Designing an antibody Fv against a DUF1858 domain-containing protein from Mycoplasmatota

Target sequence: MTNISIHTSLAELIKTYPEIKEILLSLGYEKIESPLILKTVGRLMTLNKFSELNDISMEHLKNVFARHGFTLT

Starting Fv, with VH and VL each numbered sequentially: VH: EVQLVESGGGLVQPGGSLRLSCAASGFTDDLNLDHWVRQAPGKGLEWVGWIEWVELFTNYADSVKGRFTISADTSKNTAYLQMNSLRAEDTAVYYCARVDLRSWLSRDDKKPFEYWGQGTLVTVSS VL: DIQMTQSPSSLSASVGDRVTITCRASQDIKKFLAWYQQKPGKAPKLLIYSASILESGVPSRFSGSGSGTDFTLTISSLQPEDFATYYCQQYYSEHVTFGQGTKVEIK

Predicted complex (target, then binder):
């Protein structure tokens, strides 16, 4: 199990753990596929903000990430 | 009453310099990606570069890289295109265009906005 | 850079005709494609983004389709105000590129 912060930017998380991109795709965030969008808004977006902006409960998000070996803190 | 207004176009000799401005009004935050796009007389649209306003990162087309610089003054809500070492092939109408980055933060595809200015003519000629 | 190739370069059509314009990307851009309309002396106007989603205020006679490398703009029944030049644009890569344009003229 790998600990990751819900306050780290998506760009930083994906740089460190590329599989997080696939998790975000599975959650419906298809925009992450664009290098342009990742370069611009990927630095602004965090898992905390993703949960809030997309009406995904933090509990659901924690469960999805746990299935992939990540503990959200 | 969201508006983008370009200015600073004019006649300049080859090798010269010119600075274009894109003044924004009616916008309330800095979640923007501004593009410069040019159009040579009778030709199609050519992307020049972009600036994102949060960290002021830029990117440029290969045709202008090293000669053009994009910057922004957040206190004036104005982006700039500094054009150096101008060539005849840089003759064009220059547009600025804005994408609201909020449209890219959500999974929901309902909210892209794009705004364009009127364009400003740059003529590079002897 | 991703090259965008439009077909045809120009076409002549009558009011009421169905018009189809194609755009091909030199590599997979998923659905990150926009279509613009430009009238002489005016700035371009966004019609379609994400390959198929109409911008607010755009008439329903405009539609877009495709993903990957092959994309289509269709005008189901051409109106007098639709005589213009149309551009595709990819916003997948950090270097944005446009197609060369398709001029739609009155027959």
């Amino acid at each position: 199990m790998t600990n990751i912060s819900i306050h780290t930017s998506l760009a930083e998380l994906i740089k460190t753990y590329p599989e997080i991109k696939e998790i975000l795709l599975s959650l419906g965030y298809e925009k992450i596929e664009s290098p342009l969008i990742l370069k611009t808004v990927g630095r602004l977006m965090t898992l905390n903000k993703f949960s809030e902006l997309n009406d995904i409960s933090m509990e659901h998000l924690k469960n999805v990430f746990a299935r992939h070996g990540f503990t959200l803190t | 009453e969201v508006q983008l207004v370009e200015s600073g176009g004019g006649l300049v000799q080859p090798g010269g310099s010119l600075r274009l401005s894109c003044a924004a009004s009616g916008f309330t935050d800095d979640l923007n990606l501004d593009h410069w796009v040019r159009q040579a007389p009778g030709k199609g649209l050519e992307w020049v570069g972009w600036i994102e306003w949060v960290e002021l990162f830029t990117n440029y087309a290969d045709s202008v890289k090293g000669r053009f610089t994009i910057s922004a003054d957040t206190s004036k809500n104005t982006a700039y295109l500094q054009m150096n070492s101008l060539r005849a092939e840089d003759t064009a109408v220059y547009y600025c265009a804005r994408v609201d980055l909020r449209s890219w933060l959500s999974r929901d595809d309902k909210k892209p906005f794009e705004y364009w200015g009127q364009g400003t003519l740059v003529t590079v000629s002897s | 850079d991703i090259q965008m190739t439009q077909s045809p370069s120009s076409l002549s059509a009558s009011v009421g005709d169905r018009v189809t314009i194609t755009c091909r990307a030199s590599q997979d851009i998923k659905k990150f494609l926009a279509w613009y309309q430009q009238k002489p002396g005016k700035a371009p106007k966004l019609l379609i983004y994400s390959a198929s989603i109409l911008e607010s205020g755009v008439p329903s006679r405009f539609s877009g389709s495709g993903s990957g490398t092959d994309f289509t703009l269709t005008i189901s029944s051409l109106q007098p105000e639709d005589f213009a030049t149309y551009y595709c644009q990819q916003y997948y890569s950090e270097h944005v590129t446009f197609g060369q344009g398709t001029k739609v003229e009155i027959k």

All structures and binding changes here were predicted by a computational model, and none was measured.

1. The first round paired VH L105->M in CDR-H3 with VL Y92->M in CDR-L3, and computed binding stayed about the same. VH M105 lay against target V41, M45 and L53, as leucine had, and its backbone added a hydrogen bond to target N54. VL M92 kept tyrosine's hold on target S34, P35 and L36 and also reached E33. Flexible, nonpolar methionine seemed an adequate substitute at both sites, but neither mutation was kept.

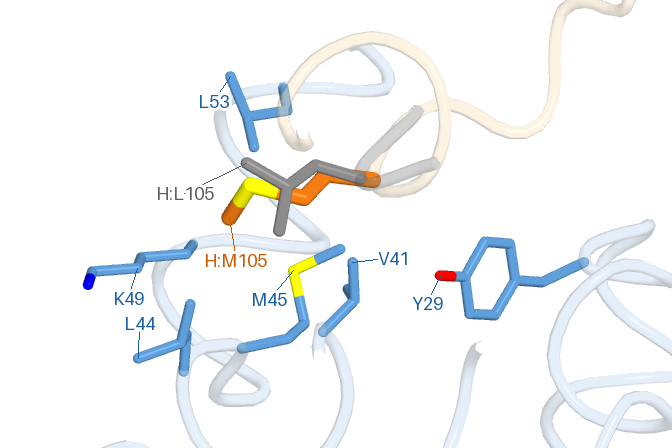
VH L105->M, with the old side chain in gray, the new one in orange, and target Y29, V41, L44, M45, K49 and L53 in blue. These views use one predicted model apiece and draw its polar contacts as dashes; the discussion ignores those that don't recur across predictions.

2. VH W50->D in CDR-H2 and VL Y91->N in CDR-L3 also left computed binding near that of the start. Tryptophan had covered target L36, K39 and T40, whereas the small aspartate only grazed K39. VL position 91 lost its backbone hydrogen bond to target S34. VH K110 picked up target S34 and I37, which may have compensated, although other CDR-H3 contacts disappeared. The pair was set aside.

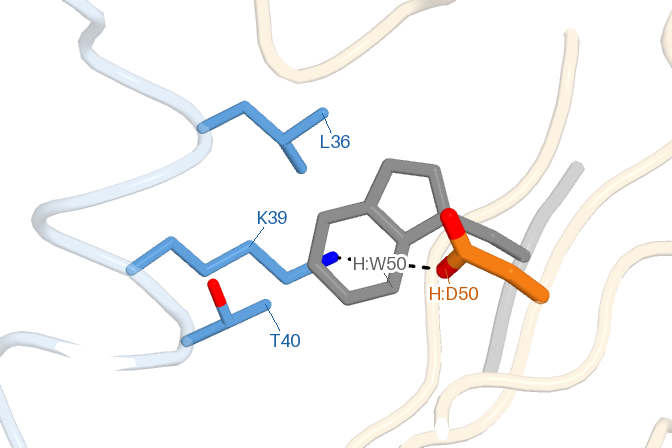
VH W50->D beside target L36, K39 and T40.

3. With VL K30->N in CDR-L1 and VL Y92->T, computed binding went down sharply. Asparagine gave up lysine's contact with target E33. Threonine preserved the backbone hydrogen bonds to target S34 and L36 but no longer packed against S34 and P35, and VL F32 lost target I37. Shorter side chains probably left this edge poorly covered, though the loss could not be assigned to either mutation alone.

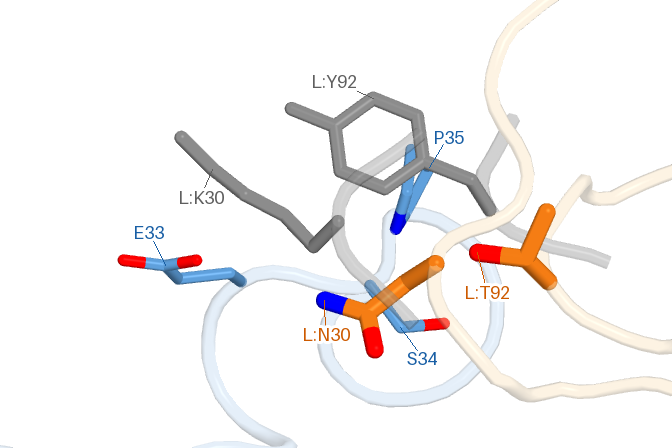
VL Y92->T and VL K30->N near target E33, S34 and P35.

4. Computed binding barely moved after VH F57->M in CDR-H2 and VL Y92->F. Methionine retained the packing on target R43 and added K39. Phenylalanine preserved tyrosine's contacts and reached target E33, suggesting that the hydroxyl was dispensable. A few contacts faded elsewhere, and the start remained the best design so far.

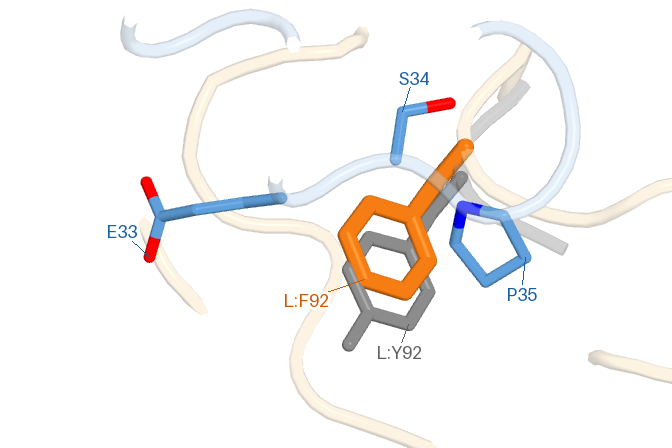
VL Y92->F against target E33, S34 and P35.

5. VL Y91->H and VL S93->G, both in CDR-L3, made computed binding go down. Histidine kept the backbone hydrogen bond to target S34, and glycine, like serine, only brushed target L36. New polar contacts even appeared elsewhere, so the contacts did not explain the decline. Glycine may have loosened the loop.

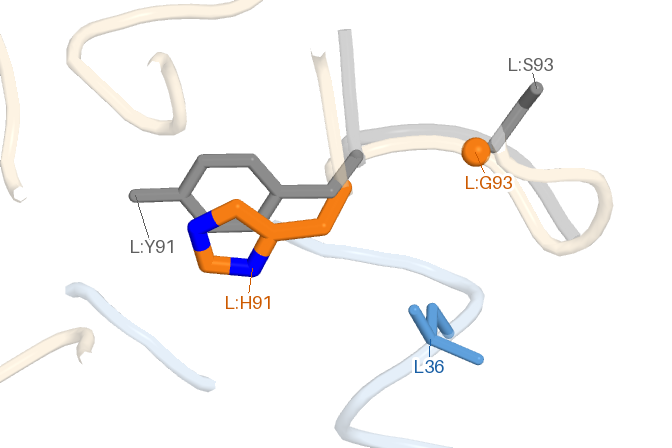
VL Y91->H and VL S93->G near target L36.

6. This round combined VH W104->Y in CDR-H3 with VL Y92->L, and computed binding went down. Tryptophan had spanned target L36, I37 and V41; the smaller tyrosine ring missed L36. Since VL L92 reproduced the old contacts, reduced coverage of that hydrophobic patch was the likelier cause.

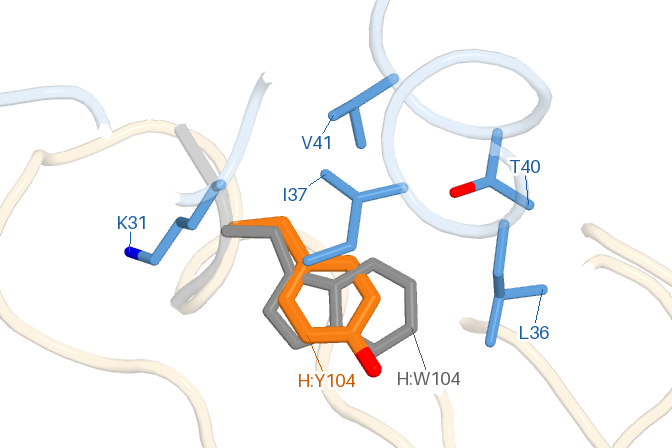
VH W104->Y among target K31, L36, I37, T40 and V41.

7. Two CDR-H3 mutations, VH S106->T and VH R107->L, produced little change in computed binding. Threonine kept the backbone hydrogen bond to target K31. Leucine lost arginine's side-chain hydrogen bonds to the backbone of target L27 and N54, along with its contact with I56, but still rested on G28, Y29, F50 and N54. Much of arginine's contribution may therefore have come from its aliphatic stem. Neither mutation was retained.

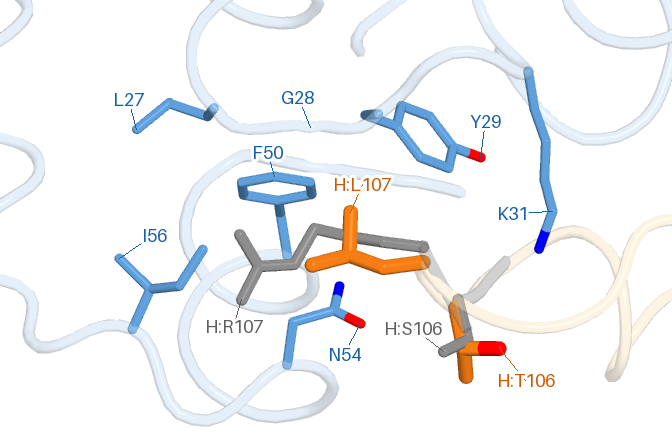
VH R107->L and VH S106->T with target L27, G28, Y29, K31, F50, N54 and I56.

8. After VH L33->I in CDR-H1 and VH F57->E, computed binding went down. Isoleucine made firmer contact with target T40, and glutamate traded ring packing on target R43 for salt bridges with K39 and R43. Meanwhile VH L101 lost target V41, and VL F32 lost target E33. Exposed charges pay to shed water when they pair, so the salt bridges may not have repaid the lost packing.

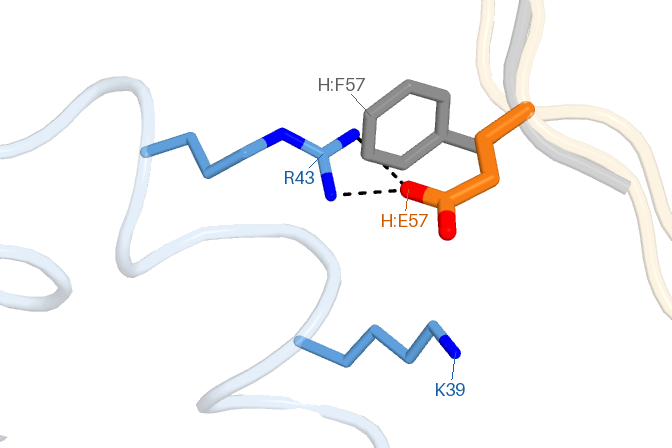
VH F57->E facing target K39 and R43.

9. VH S103->D and VH K110->A, both in CDR-H3, made computed binding go up. Aspartate kept serine's backbone hydrogen bond to target K31, and alanine packed against that lysine, where VH K110 had made no steady contact. Adding an acid and removing a base plausibly made the loop more welcoming to a positive side chain. Although VL K30 and F32 loosened from target E33, this became the best design so far, and both mutations were carried forward.

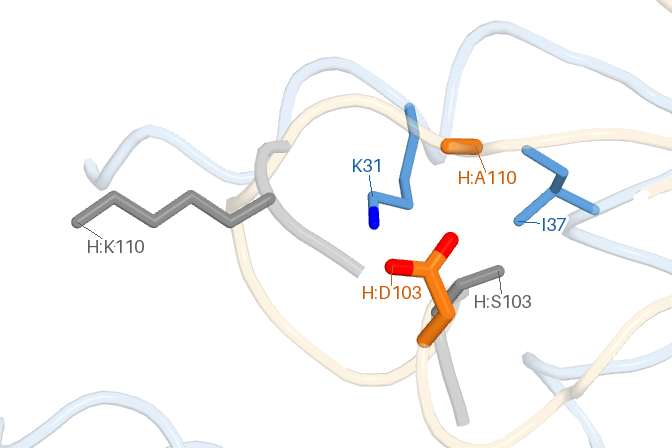
VH S103->D and VH K110->A near target K31 and I37.

10. Against that new baseline, VH L31->W in CDR-H1 and VL K30->H left computed binding essentially level. Tryptophan reached target L44, which leucine had not, and histidine packed against target E33, which lysine now only skimmed. These extra contacts brought no clear predicted benefit and were not adopted.

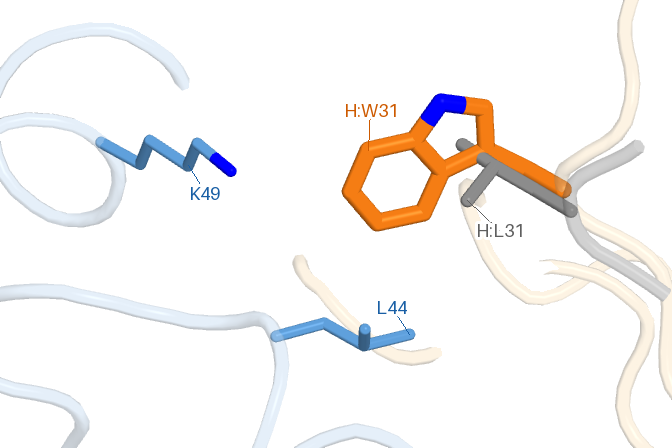
VH L31->W beside target L44 and K49.

11. When VH L105->M and VH S106->T were combined, computed binding went up. Methionine extended leucine's packing on target V41, M45 and L53 to L44 and gained a backbone hydrogen bond to N54. Threonine added a side-chain hydrogen bond to target K31. Each mutation had appeared in a neutral pair, in rounds 1 and 7, so the benefit may have depended on their combination, on the remodelled loop, or on shedding their earlier partners. Both joined the best design so far.

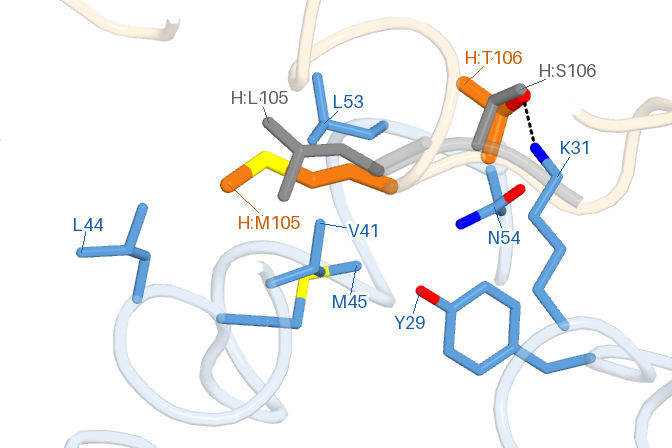
VH L105->M and VH S106->T with target Y29, K31, V41, L44, M45, L53 and N54.

12. Computed binding went up with VH E55->Q in CDR-H2 and VH D108->G in CDR-H3. Glutamine replaced the salt bridge to target R43 with a hydrogen bond and stayed against L44. Glycine lost the backbone hydrogen bond to target K31, and VH T106 lost its side-chain bond to the same residue. The contacts alone did not account for the gain; a neutral amide may have been easier to bury, or glycine may have eased the loop's turn. Both mutations were carried forward.

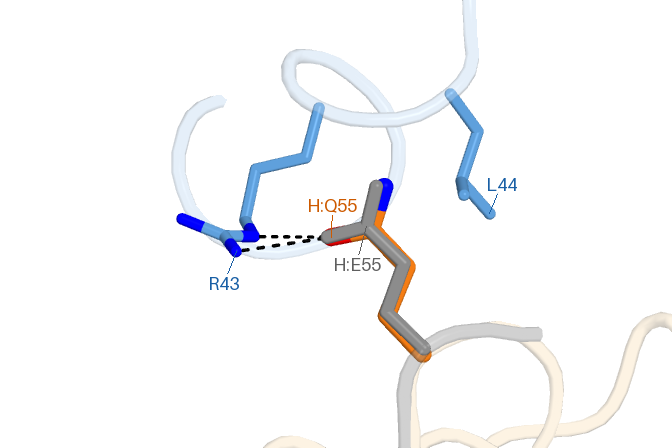
VH E55->Q next to target R43 and L44.

13. VH D109->P in CDR-H3 and VL F32->Y in CDR-L1 made no clear difference to computed binding. Proline, like aspartate, scarcely met target K31. Tyrosine hydrogen-bonded to target E33 and the backbone of E30, but gave up phenylalanine's packing on K31. The exchange appeared roughly even and was not kept.

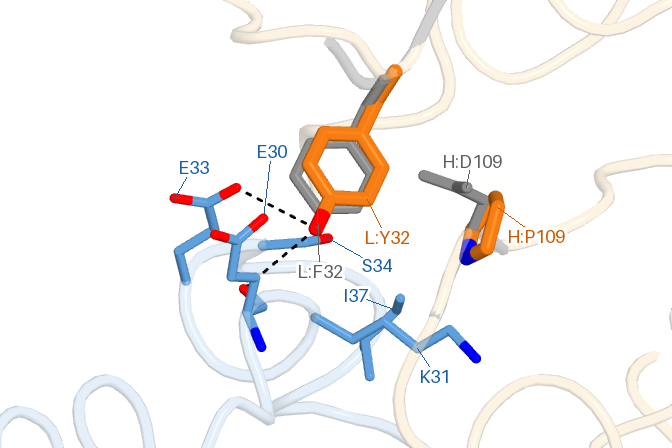
VL F32->Y and VH D109->P with target E30, K31, E33, S34 and I37.

14. With VH F57->V and VH D109->E, computed binding held about steady. Valine still touched target R43 but fell short of K39, and VH M105 slipped off target L44. Glutamate remained as marginal to target K31 as aspartate had been. Together with round 4, this suggested that VH position 57 tolerated nonpolar side chains of several sizes. The best design so far stood.

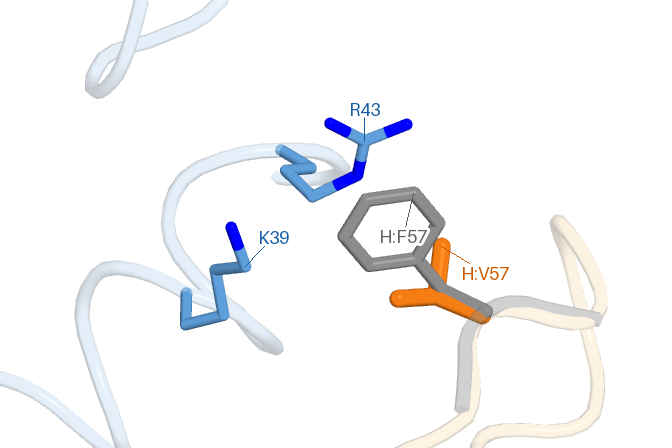
VH F57->V near target K39 and R43.

15. The pair VH W104->I and VH R107->W sent computed binding down. Isoleucine held target I37 and V41 but missed L36, just as tyrosine had in round 6. The new tryptophan packed on target L27 and F50, but lost I56 and the hydrogen bond to the L27 backbone. VH Q55 also lost its bond to target R43. The recurring gap at target L36 pointed to VH position 104, although neither round isolated it.

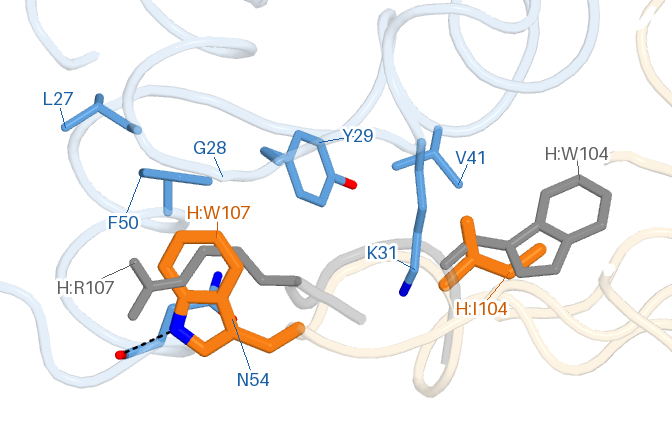
VH R107->W and VH W104->I among target L27, G28, Y29, K31, V41, F50 and N54.

16. Following VH G108->I and VL K31->R in CDR-L1, computed binding went down. Isoleucine restored a backbone hydrogen bond to target K31, but arginine failed to keep VL K31's salt bridge with target E30. The same charge evidently did not guarantee the same geometry, and a branched residue may also have strained CDR-H3.

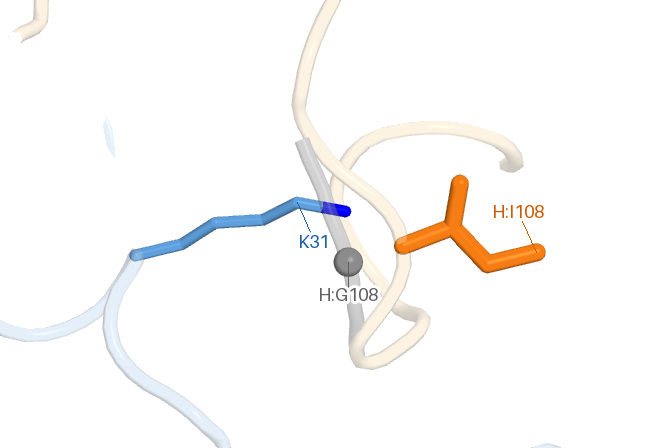
VH G108->I beside target K31.

The best design overall came from round 12 and carried VH E55->Q, S103->D, L105->M, S106->T, D108->G and K110->A, with VL unchanged. Its computed binding was far above that of the start, and its interface was predicted with confidence.

Final sequence: VH: EVQLVESGGGLVQPGGSLRLSCAASGFTDDLNLDHWVRQAPGKGLEWVGWIEWVQLFTNYADSVKGRFTISADTSKNTAYLQMNSLRAEDTAVYYCARVDLRDWMTRGDAKPFEYWGQGTLVTVSS VL: DIQMTQSPSSLSASVGDRVTITCRASQDIKKFLAWYQQKPGKAPKLLIYSASILESGVPSRFSGSGSGTDFTLTISSLQPEDFATYYCQQYYSEHVTFGQGTKVEIK

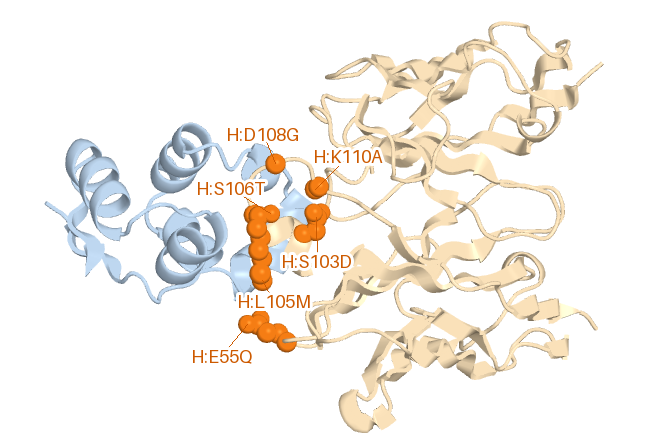
The final complex, with the target in pale blue, the binder in pale orange, and side chains that differ from the start as orange spheres.

Against this target, the predictions favored a CDR-H3 that covered the hydrophobic surface: tryptophan at VH 104 across target L36, I37 and V41, and methionine at VH 105 over target V41, L44, M45 and L53. VH R107 lay along target G28, Y29 and N54, where leucine was also tolerated. Around target K31, they favored VH D103, T106, G108 and A110, a set with small side chains and no positive charge. Near target R43, they favored neutral glutamine at VH 55 and a nonpolar residue at VH 57. On the light chain, they favored keeping VL K31 paired with target E30, and a ring or methionine at VL 92 against target S34 and P35.

Because mutations came in pairs, the warnings were tentative. The predictions argued against shrinking VH W104, placing an acid at VH 57, shortening VL K30 and Y92 together, or pairing VL H91 with G93. Extra hydrogen bonds and salt bridges did not reliably raise computed binding, particularly when they displaced packing.